Researcher: The target is a fimbrial protein from Enterobacteriaceae: MAREKSFIINLQDCGTDVSTVDVTFSGTPDGVQSEMLSIESGMDAASGLAIAILDDAKILIPLNQASKDYSLHSGKVPLTFYAQLRPVNSDVQSGKVNASATFVLHYD

The starting binder is an antibody Fv: VH: QVQLVQSGAEVKKPGASVKVSCKASGYNFLSYITQWVRQAPGQGLEWMGEIDPVIDETEYTENFKDRVTMTRDTSTSTVYMELSSLRSEDTAVYYCARTKLYYPPGYPYDVWGQGTLVTVSS VL: DIQMTQSPSSLSASVGDRVTITCGASENINNYLNWYQQKPGKAPKLLIYGASYLQDGVPSRFSGSGSGTDFTLTISSLQPEDFATYYCQNTYSNHDTFGQGTKVEIK

Computed backbone of the complex, before any changes:
């Protein structure tokens, strides 16, 4: 998919006493658009862009903030997310896109 | 002014290939996804695929994936769509458009090229 | 692919009429639904994006509503320049899909 890439966090063996989960994505924010993930700089790197992390409804999950609650059930629960490149200024340059983020799950 | 200007009409024989160009001006084309849509005479709009010009990635509809290739030239702000193994049913107007992703919602195609008529006849 | 079904396929109306066109999606597309107007020999023109937002420069007699699977385009008082073909478009899925079109003709 050219406009965005999907990825899945698979939850397994969820207990019967847990009903919801949310996720927080952590990483280096863009210097101007702090809700988005910074891409790595370098000679071959793209510039003028940042990565928006989107939920399954394609709504922005701000970096370092909790997502909406997801319903849990026993067995395998796949959580779908999207990564989308967005311009953050008018001076966009083509190149390689590398970034990293960590995630933390909060069960209730 | 923001515009997409396409190459001129083409007449091709069955089995040939056609390459249509779409030149962006008045905006940074690296900030938008470029779409290709065709319309056979008297028919509706048919999505063919898209290209992200930053990372040179494409997505094609199943009907075209074996025959279509989309490319771009960053130095000229131009996207190309090449359709091979042409048949008479490929006679259509071919449009390029740009997708507005990050704002507003709906990923609308807010700017369209003027269209390129490709006629496939023996 | 998500199938988009427009209704009606064509209609005849008089200037001043209220016109409604519906668009149904085979799956939930939230608000990722756009409406386009196309006149003969011209490229499509964006009217409504995200189900209900009016594109700049489009007259306020055009409005959109709906979410999920059922969407409506309304022209509150049809004008002579509104005789055209109208298309809905899904942009939620991996492959964008259009409805088959609705032709609005003069009565």
């Amino acid at each position: 998919m050219a406009r965005e890439k999907s990825f899945i966090i698979n939850l397994q063996d969820c207990g019967t006493d847990v009903s919801t989960v949310d996720v927080t994505f952590s990483g280096t924010p863009d210097g101007v658009q702090s809700e988005m993930l910074s891409i790595e700089s370098g000679m071959d790197a793209a510039s003028g862009l940042a990565i928006a992390i989107l939920d399954d409804a394609k709504i922005l999950i701000p970096l370092n903030q909790a997502s909406k609650d997801y319903s849990l059930h026993s067995g395998k629960v796949p959580l779908t997310f999207y990564a989308q490149l967005r311009p953050v200024n008018s001076d966009v340059q083509s190149g390689k896109v590398n970034a990293s983020a960590t995630f933390v799950l909060h069960y209730d | 002014q923001v515009q997409l200007v396409q190459s001129g009409a083409e007449v091709k024989k069955p089995g040939a290939s056609v390459k249509v160009s779409c030149k962006a001006s008045g905006y940074n084309f690296l900030s938008y996804i470029t779409q290709w849509v065709r319309q056979a005479p008297g028919q509706g709009l048919e999505w063919m695929g898209e290209i992200d010009p930053v990372i040179d990635e494409t997505e094609y509809t199943e009907n075209f994936k074996d025959r279509v290739t989309m490319t771009r030239d960053t130095s000229t702000s131009t996207v190309y769509m090449e359709l091979s193994s042409l048949r008479s049913e490929d006679t259509a107007v071919y449009y390029c458009a740009r997708t507005k992703l990050y704002y507003p919602p709906g990923y609308p195609y807010d700017v369209w090229g003027q269209g390129t008529l490709v006629t496939v006849s023996s | 692919d998500i199938q988009m079904t427009q209704s009606p396929s064509s209609l005849s109306a008089s200037v001043g009429d209220r016109v409604t066109i519906t668009c149904g999606a085979s799956e939930n597309i939230n608000n990722y639904l756009n409406w386009y107007q196309q006149k003969p020999g011209k490229a499509p023109k964006l009217l409504i994006y995200g189900a209900s937002y009016l594109q700049d420069g489009v007259p306020s007699r055009f409005s959109g509503s709906g979410s999920g699977t059922d969407f409506t385009l309304t022209i509150s008082s049809l004008q002579p320049e509104d005789f055209a073909t109208y298309y809905c478009q899904n942009t939620y899925s991996n492959h964008d899909t259009f409805g088959q079109g609705t032709k609005v003709e003069i009565k």

Where do they meet?

Modeller: The site includes the target's Met1 to Arg3, its Asp56 to Lys58 loop, strand residues Leu49 and Gln84 to Pro87, and the following loop through Val97. All structures and binding effects here are computed, not measured. Binder residues are marked heavy or light and numbered sequentially along each chain; unmarked residues are the target's.

Researcher: Does heavy p.Asp52Val leave affinity intact?

Modeller: Predicted affinity actually increases, making this the running best. Both side chains sit in CDR-H2 against target Ala2, whose methyl group probably suits valine better than a carboxylate. Elsewhere, heavy Leu101 trades Arg3 for Leu85 and Pro87.

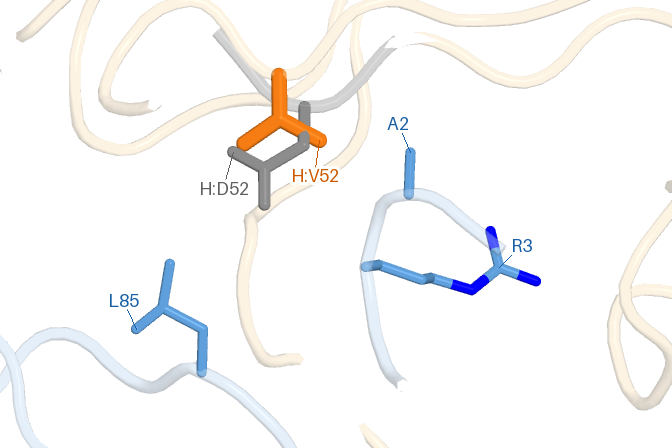
Heavy p.Asp52Val beside Ala2, Arg3 and Leu85, with the old side chain gray, the new one orange and target residues blue. Throughout, dashed lines are the polar contacts of just the one model drawn; the description keeps to bonds found in a majority of the models.

Researcher: Is heavy p.Leu101Tyr worth making?

Modeller: Probably not; binding is predicted to fall. This CDR-H3 position still rests on Leu85 and Pro87, but neighbouring heavy Tyr102 loses its hydrogen bond to Arg86. The larger ring may unsettle the loop.

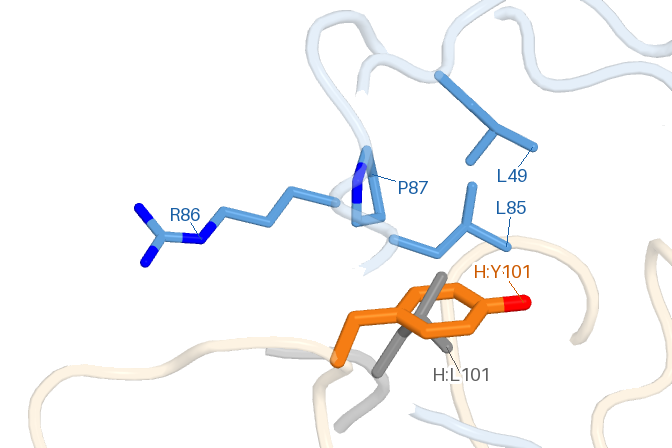
Heavy p.Leu101Tyr with target Leu85, Arg86 and Pro87.

Researcher: Does heavy p.Val52Ile weaken binding?

Modeller: No, modelled binding looks unaffected. Isoleucine leans on Arg3 where valine meets Ala2, so a slightly longer aliphatic group seems tolerated. Valine stays.

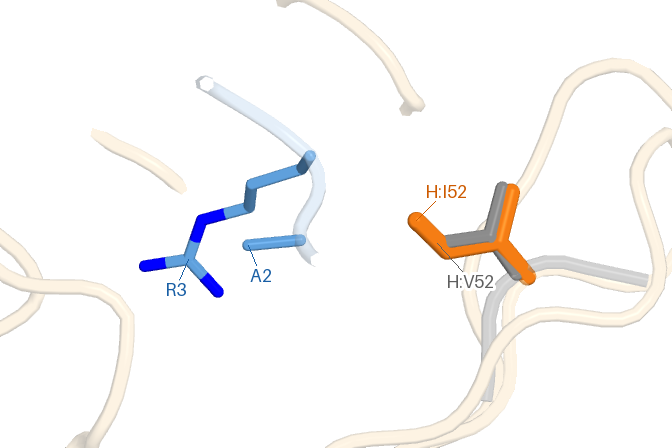
Heavy p.Val52Ile with target Ala2 and Arg3.

Researcher: True or false: light p.Tyr92Phe would outperform the running best.

Modeller: False, a tie is predicted, and tyrosine stays. Either ring in CDR-L3 lies against Lys58, and the backbone hydrogen bond to that residue persists. The hydroxyl appears dispensable.

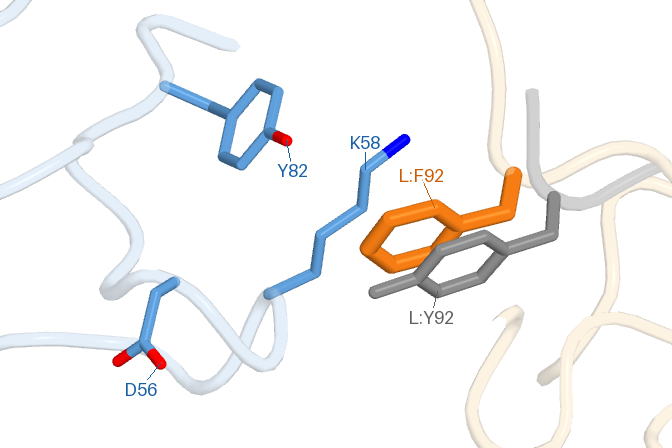
Light p.Tyr92Phe with target Asp56, Lys58 and Tyr82.

Researcher: Is the heavy p.Ile55Thr/light p.Tyr92Phe variant a stronger binder?

Modeller: No, it is predicted to be weaker. Heavy Ile55 in CDR-H2 nestles against Leu85 and Val97, which the smaller, polar threonine only grazes. The light mutation keeps its Lys58 contacts and is neutral alone, so lost hydrophobic packing at heavy 55 is the likely cause.

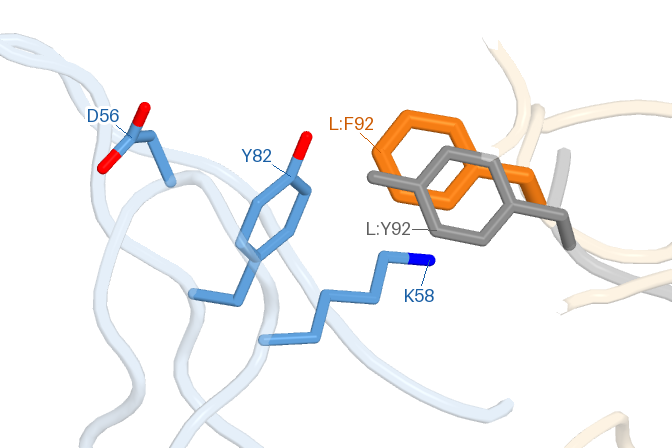
Light p.Tyr92Phe, one of this pair, with target Asp56, Lys58 and Tyr82.

Researcher: Does light p.Asp96Glu preserve affinity?

Modeller: Yes, computed affinity is intact. Either acid forms a salt bridge from CDR-L3 to Arg3. The extra methylene offers no apparent advantage, and aspartate remains.

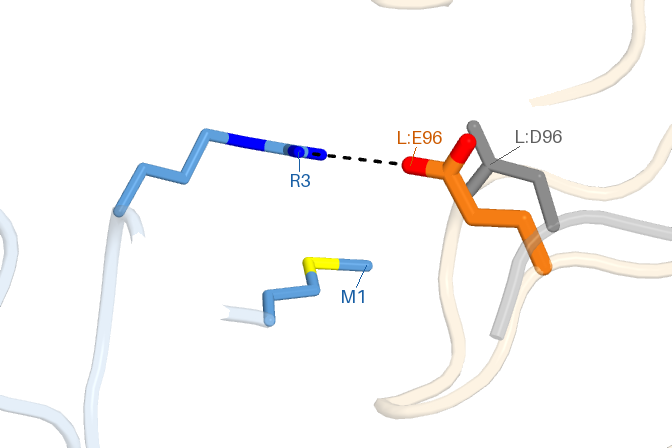
Light p.Asp96Glu with target Met1 and Arg3.

Researcher: What about heavy p.Ile55Arg? Worth it?

Modeller: Probably not; predicted binding falls sharply. Arginine still reaches Leu85 and Val97 and adds a hydrogen bond to the Ala2 backbone, but its positive charge lands near target Lys5. Repulsion, plus the cost of placing charge on a nonpolar patch, probably outweighs that bond.

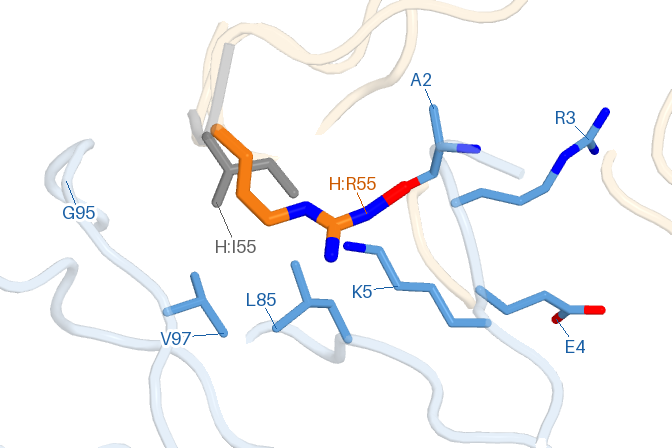
Heavy p.Ile55Arg with target Ala2, Lys5, Leu85 and Val97.

Researcher: Does heavy p.Ile33Tyr/heavy p.Val54Leu weaken binding?

Modeller: Yes, by a large predicted margin. In the running best, heavy Ile33 in CDR-H1 touches Arg3, while heavy Val54 in CDR-H2 meets Leu49, Val92 and Ser94. The variant cannot be placed reliably on the target, so its contacts offer no explanation and neither mutation can be singled out.

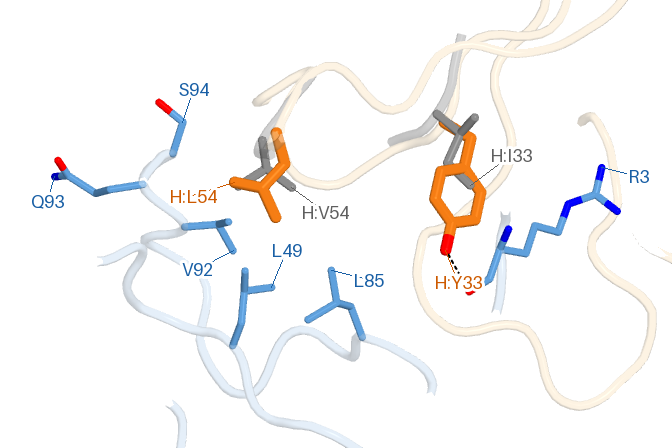
Heavy p.Ile33Tyr/heavy p.Val54Leu with target Arg3, Leu49, Val92 and Ser94.

Researcher: True or false: heavy p.Ser31Leu/light p.Asn30Tyr would beat the running best.

Modeller: True, it is predicted to bind better, and both mutations carry forward. In CDR-H1, heavy Ser31 hardly reaches Val92, whereas leucine settles against both Pro87 and Val92. In CDR-L1, light Asn30 only brushes Ala57, whereas tyrosine covers Asp56 and Ala57 and hydrogen-bonds to Asp56. Both plausibly fill unused space, though their shares cannot be separated.

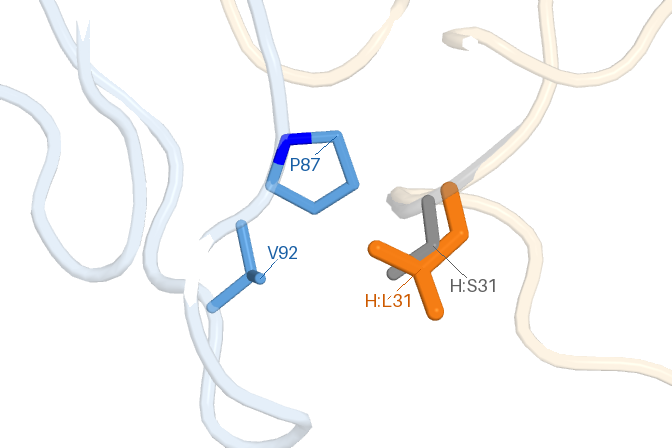
Heavy p.Ser31Leu with target Pro87 and Val92.

Researcher: Is the light p.Tyr30Phe/light p.Tyr92Trp variant a stronger binder?

Modeller: Yes, stronger in the prediction, and it becomes the running best. Light Phe30 keeps Ala57 but releases Asp56. Light Trp92 gives up tyrosine's hydrogen bonds to Asp56 and Tyr82, retains its Lys58 contacts and adds packing against Ala57. Nonpolar coverage of this loop may matter more than those bonds, but the gain belongs to the pair.

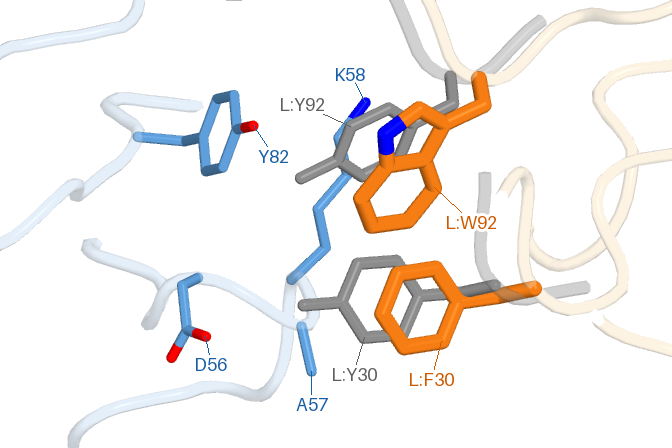
Light p.Tyr30Phe/light p.Tyr92Trp with target Asp56, Ala57, Lys58 and Tyr82.

Researcher: Does heavy p.Val52Tyr/light p.Phe30Met leave affinity intact?

Modeller: No, predicted affinity drops. Heavy Tyr52 adds hydrogen bonds to the Ala2 and Arg3 backbone, but light Met30 has little of phenylalanine's contact with Ala57, and heavy Leu101 loses Leu85. The lost packing may outweigh the new bonds; either mutation could be responsible.

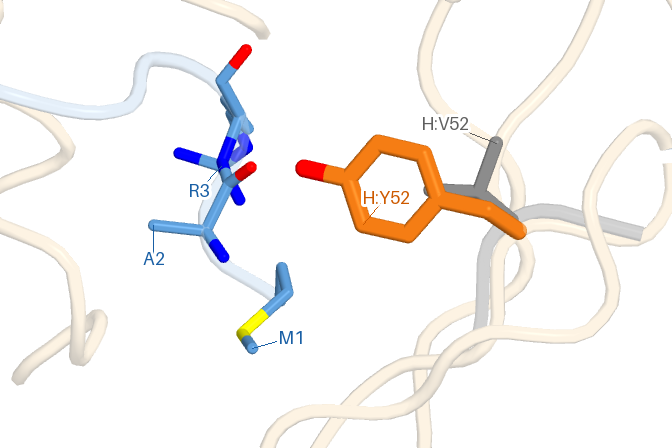
Heavy p.Val52Tyr with target Met1, Ala2 and Arg3.

Researcher: Would heavy p.Ile55Leu/heavy p.Glu57Asn be worthwhile?

Modeller: Probably not; weaker binding is expected. Leucine still meets Leu85 and Val97, and asparagine, also in CDR-H2, rests on Ala2 and bonds to its backbone where glutamate makes scant contact. Heavy Leu30 loses Ser94, but the contacts do not clearly explain the decline.

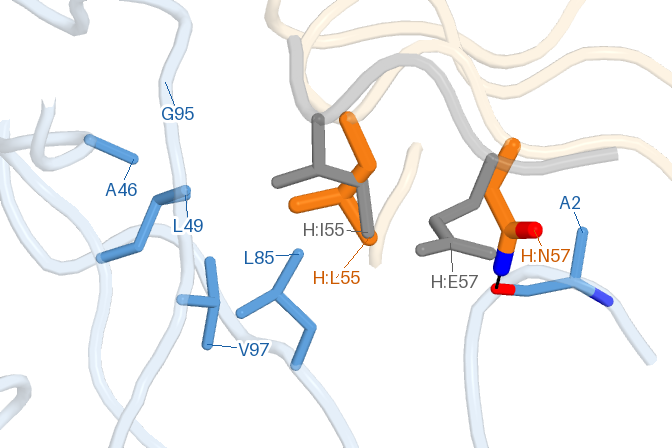
Heavy p.Ile55Leu/heavy p.Glu57Asn with target Ala2, Leu85 and Val97.

Researcher: Does heavy p.Val54Leu alone weaken binding?

Modeller: Yes, it is predicted to. Leucine keeps valine's contacts with Leu49 and Ser94 and the backbone bond to Gly95, and also reaches Val92 and Gln93. Heavy Leu30 loses Ser94, however, so the added bulk may crowd this corner.

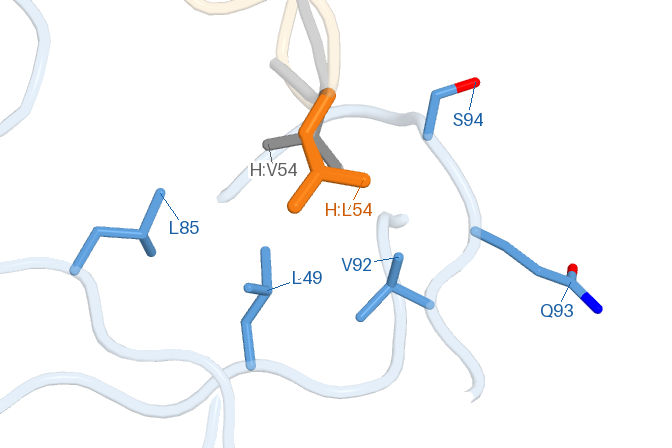
Heavy p.Val54Leu with target Leu49, Val92, Gln93 and Ser94.

Researcher: True or false: heavy p.Leu101Ala would outperform the running best.

Modeller: False, it is expected to underperform. Alanine makes no lasting target contact, apparently being too short for Leu85 and Pro87. Hydrogen bonds from heavy Tyr102 to Arg86 and heavy Asn28 to Ser90 also disappear.

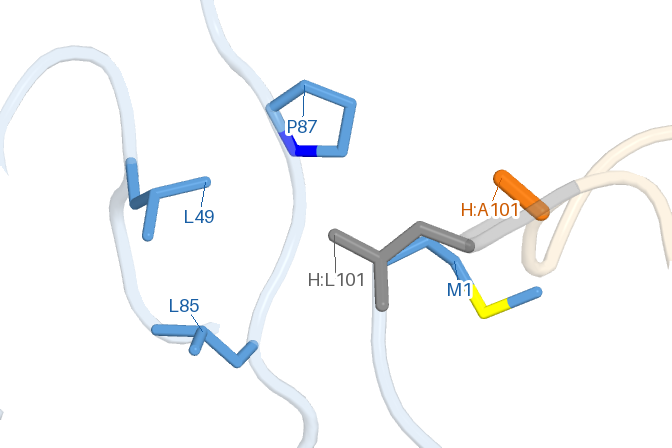
Heavy p.Leu101Ala with target Leu49, Leu85 and Pro87.

Researcher: Is the heavy p.Leu101Ile/light p.Ser93Gly variant a stronger binder?

Modeller: No, it is predicted to bind about as well, and is not kept. Isoleucine preserves the packing against Leu85 and Pro87, while light 93 in CDR-L3 goes from skimming Arg3 to skimming Met1. Light Asp96 loses its salt bridge to Arg3, perhaps offset by a new hydrogen bond from light Asn94 to the Met1 backbone.

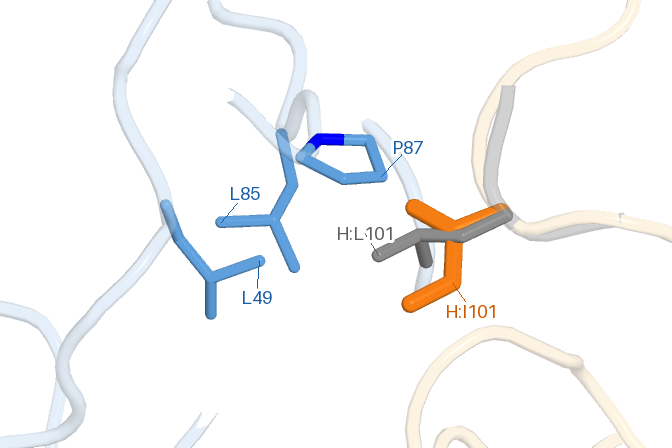
Heavy p.Leu101Ile with target Leu49, Leu85 and Pro87.

Researcher: Does heavy p.Leu31Phe/light p.Trp92Val preserve affinity?

Modeller: No, computed affinity drops steeply. Heavy Phe31 trades Pro87 for Ser90, and heavy Asn28 loses its bond to the Ser90 backbone. Light Val92 keeps the backbone bond to Lys58 but none of tryptophan's packing against Ala57 and Lys58. Both changes may contribute.

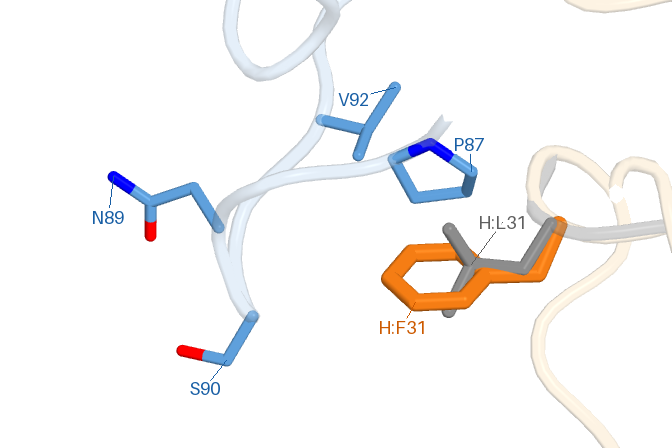
Heavy p.Leu31Phe with target Pro87, Ser90 and Val92.

Researcher: Is heavy p.Leu31Tyr worth a try?

Modeller: Probably not; binding is predicted to fall. Tyrosine retains Pro87 and Val92 and bonds to the Asn89 and Ser90 backbone, but heavy Asn28 again loses its Ser90 bond. A ring here may displace that neighbour.

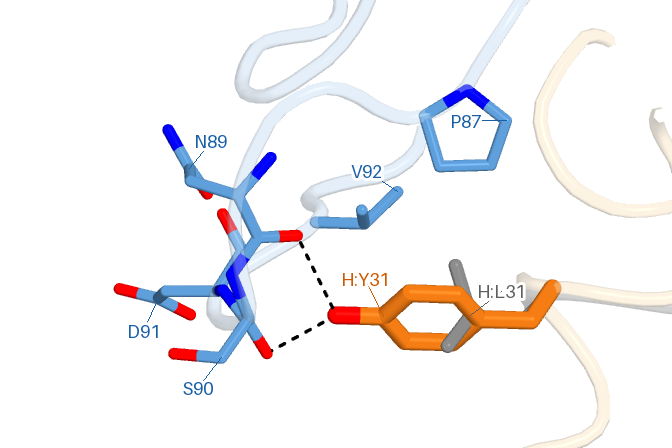
Heavy p.Leu31Tyr with target Pro87, Asn89, Ser90 and Val92.

Researcher: Does heavy p.Tyr102Trp/light p.Trp92Ala weaken binding?

Modeller: Yes, the predicted loss is large. In CDR-H3, heavy Trp102 still lies against Gln84 and Arg86, though its hydrogen bond moves from Arg86 to Gln84. Light Ala92 keeps only the backbone bond to Lys58, while light Phe30 and light Tyr32 gain contact with that lysine. Losing the light 92 ring is a plausible cause, but no variant isolates it.

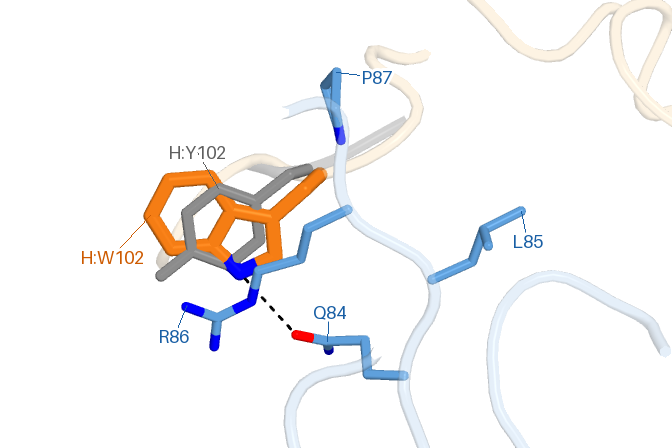
Heavy p.Tyr102Trp with target Gln84 and Arg86.

Researcher: Which design is best overall?

Modeller: The one carrying heavy p.Ser31Leu/heavy p.Asp52Val/light p.Asn30Phe/light p.Tyr92Trp. It has a confidently modelled interface and is predicted to bind far better than the start: VH: QVQLVQSGAEVKKPGASVKVSCKASGYNFLLYITQWVRQAPGQGLEWMGEIVPVIDETEYTENFKDRVTMTRDTSTSTVYMELSSLRSEDTAVYYCARTKLYYPPGYPYDVWGQGTLVTVSS VL: DIQMTQSPSSLSASVGDRVTITCGASENIFNYLNWYQQKPGKAPKLLIYGASYLQDGVPSRFSGSGSGTDFTLTISSLQPEDFATYYCQNTWSNHDTFGQGTKVEIK

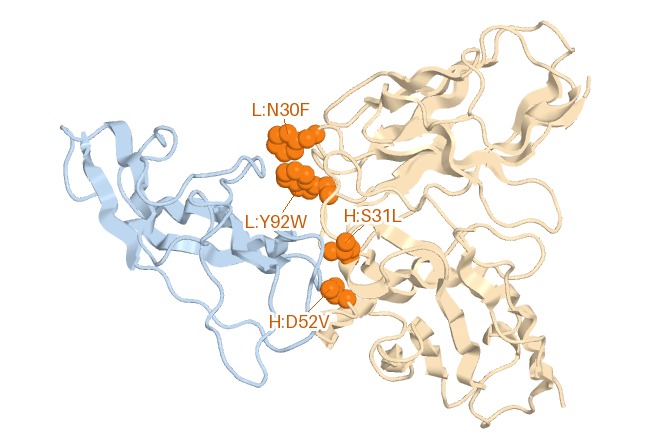
The final complex, with the target pale blue, the binder pale orange and side chains that differ from the start as orange spheres.

Researcher: What does this target want from a binder?

Modeller: The predictions favor closely fitted aliphatic side chains on the heavy chain: leucine at 31 against Pro87 and Val92, valine or isoleucine at 52 by Ala2 and Arg3, valine at 54 against Leu49, isoleucine at 55 against Leu85 and Val97, and leucine or perhaps isoleucine at 101 against Leu85 and Pro87. Over Ala57 and Lys58 they favor aromatic rings, with light Phe30 and light Trp92 the best pair tried. Around this packing, heavy Glu50 and an acid at light 96 pair with Arg3, while heavy Asn28 and heavy Tyr102 hydrogen-bond to Ser90 and Arg86 respectively.

They disfavor threonine or arginine at heavy 55, leucine at heavy 54, rings at heavy 31, tyrosine or alanine at heavy 101, and probably small residues at light 92. Extra hydrogen bonds do not reliably improve predicted binding; the size and shape of the nonpolar side chains seem to matter more.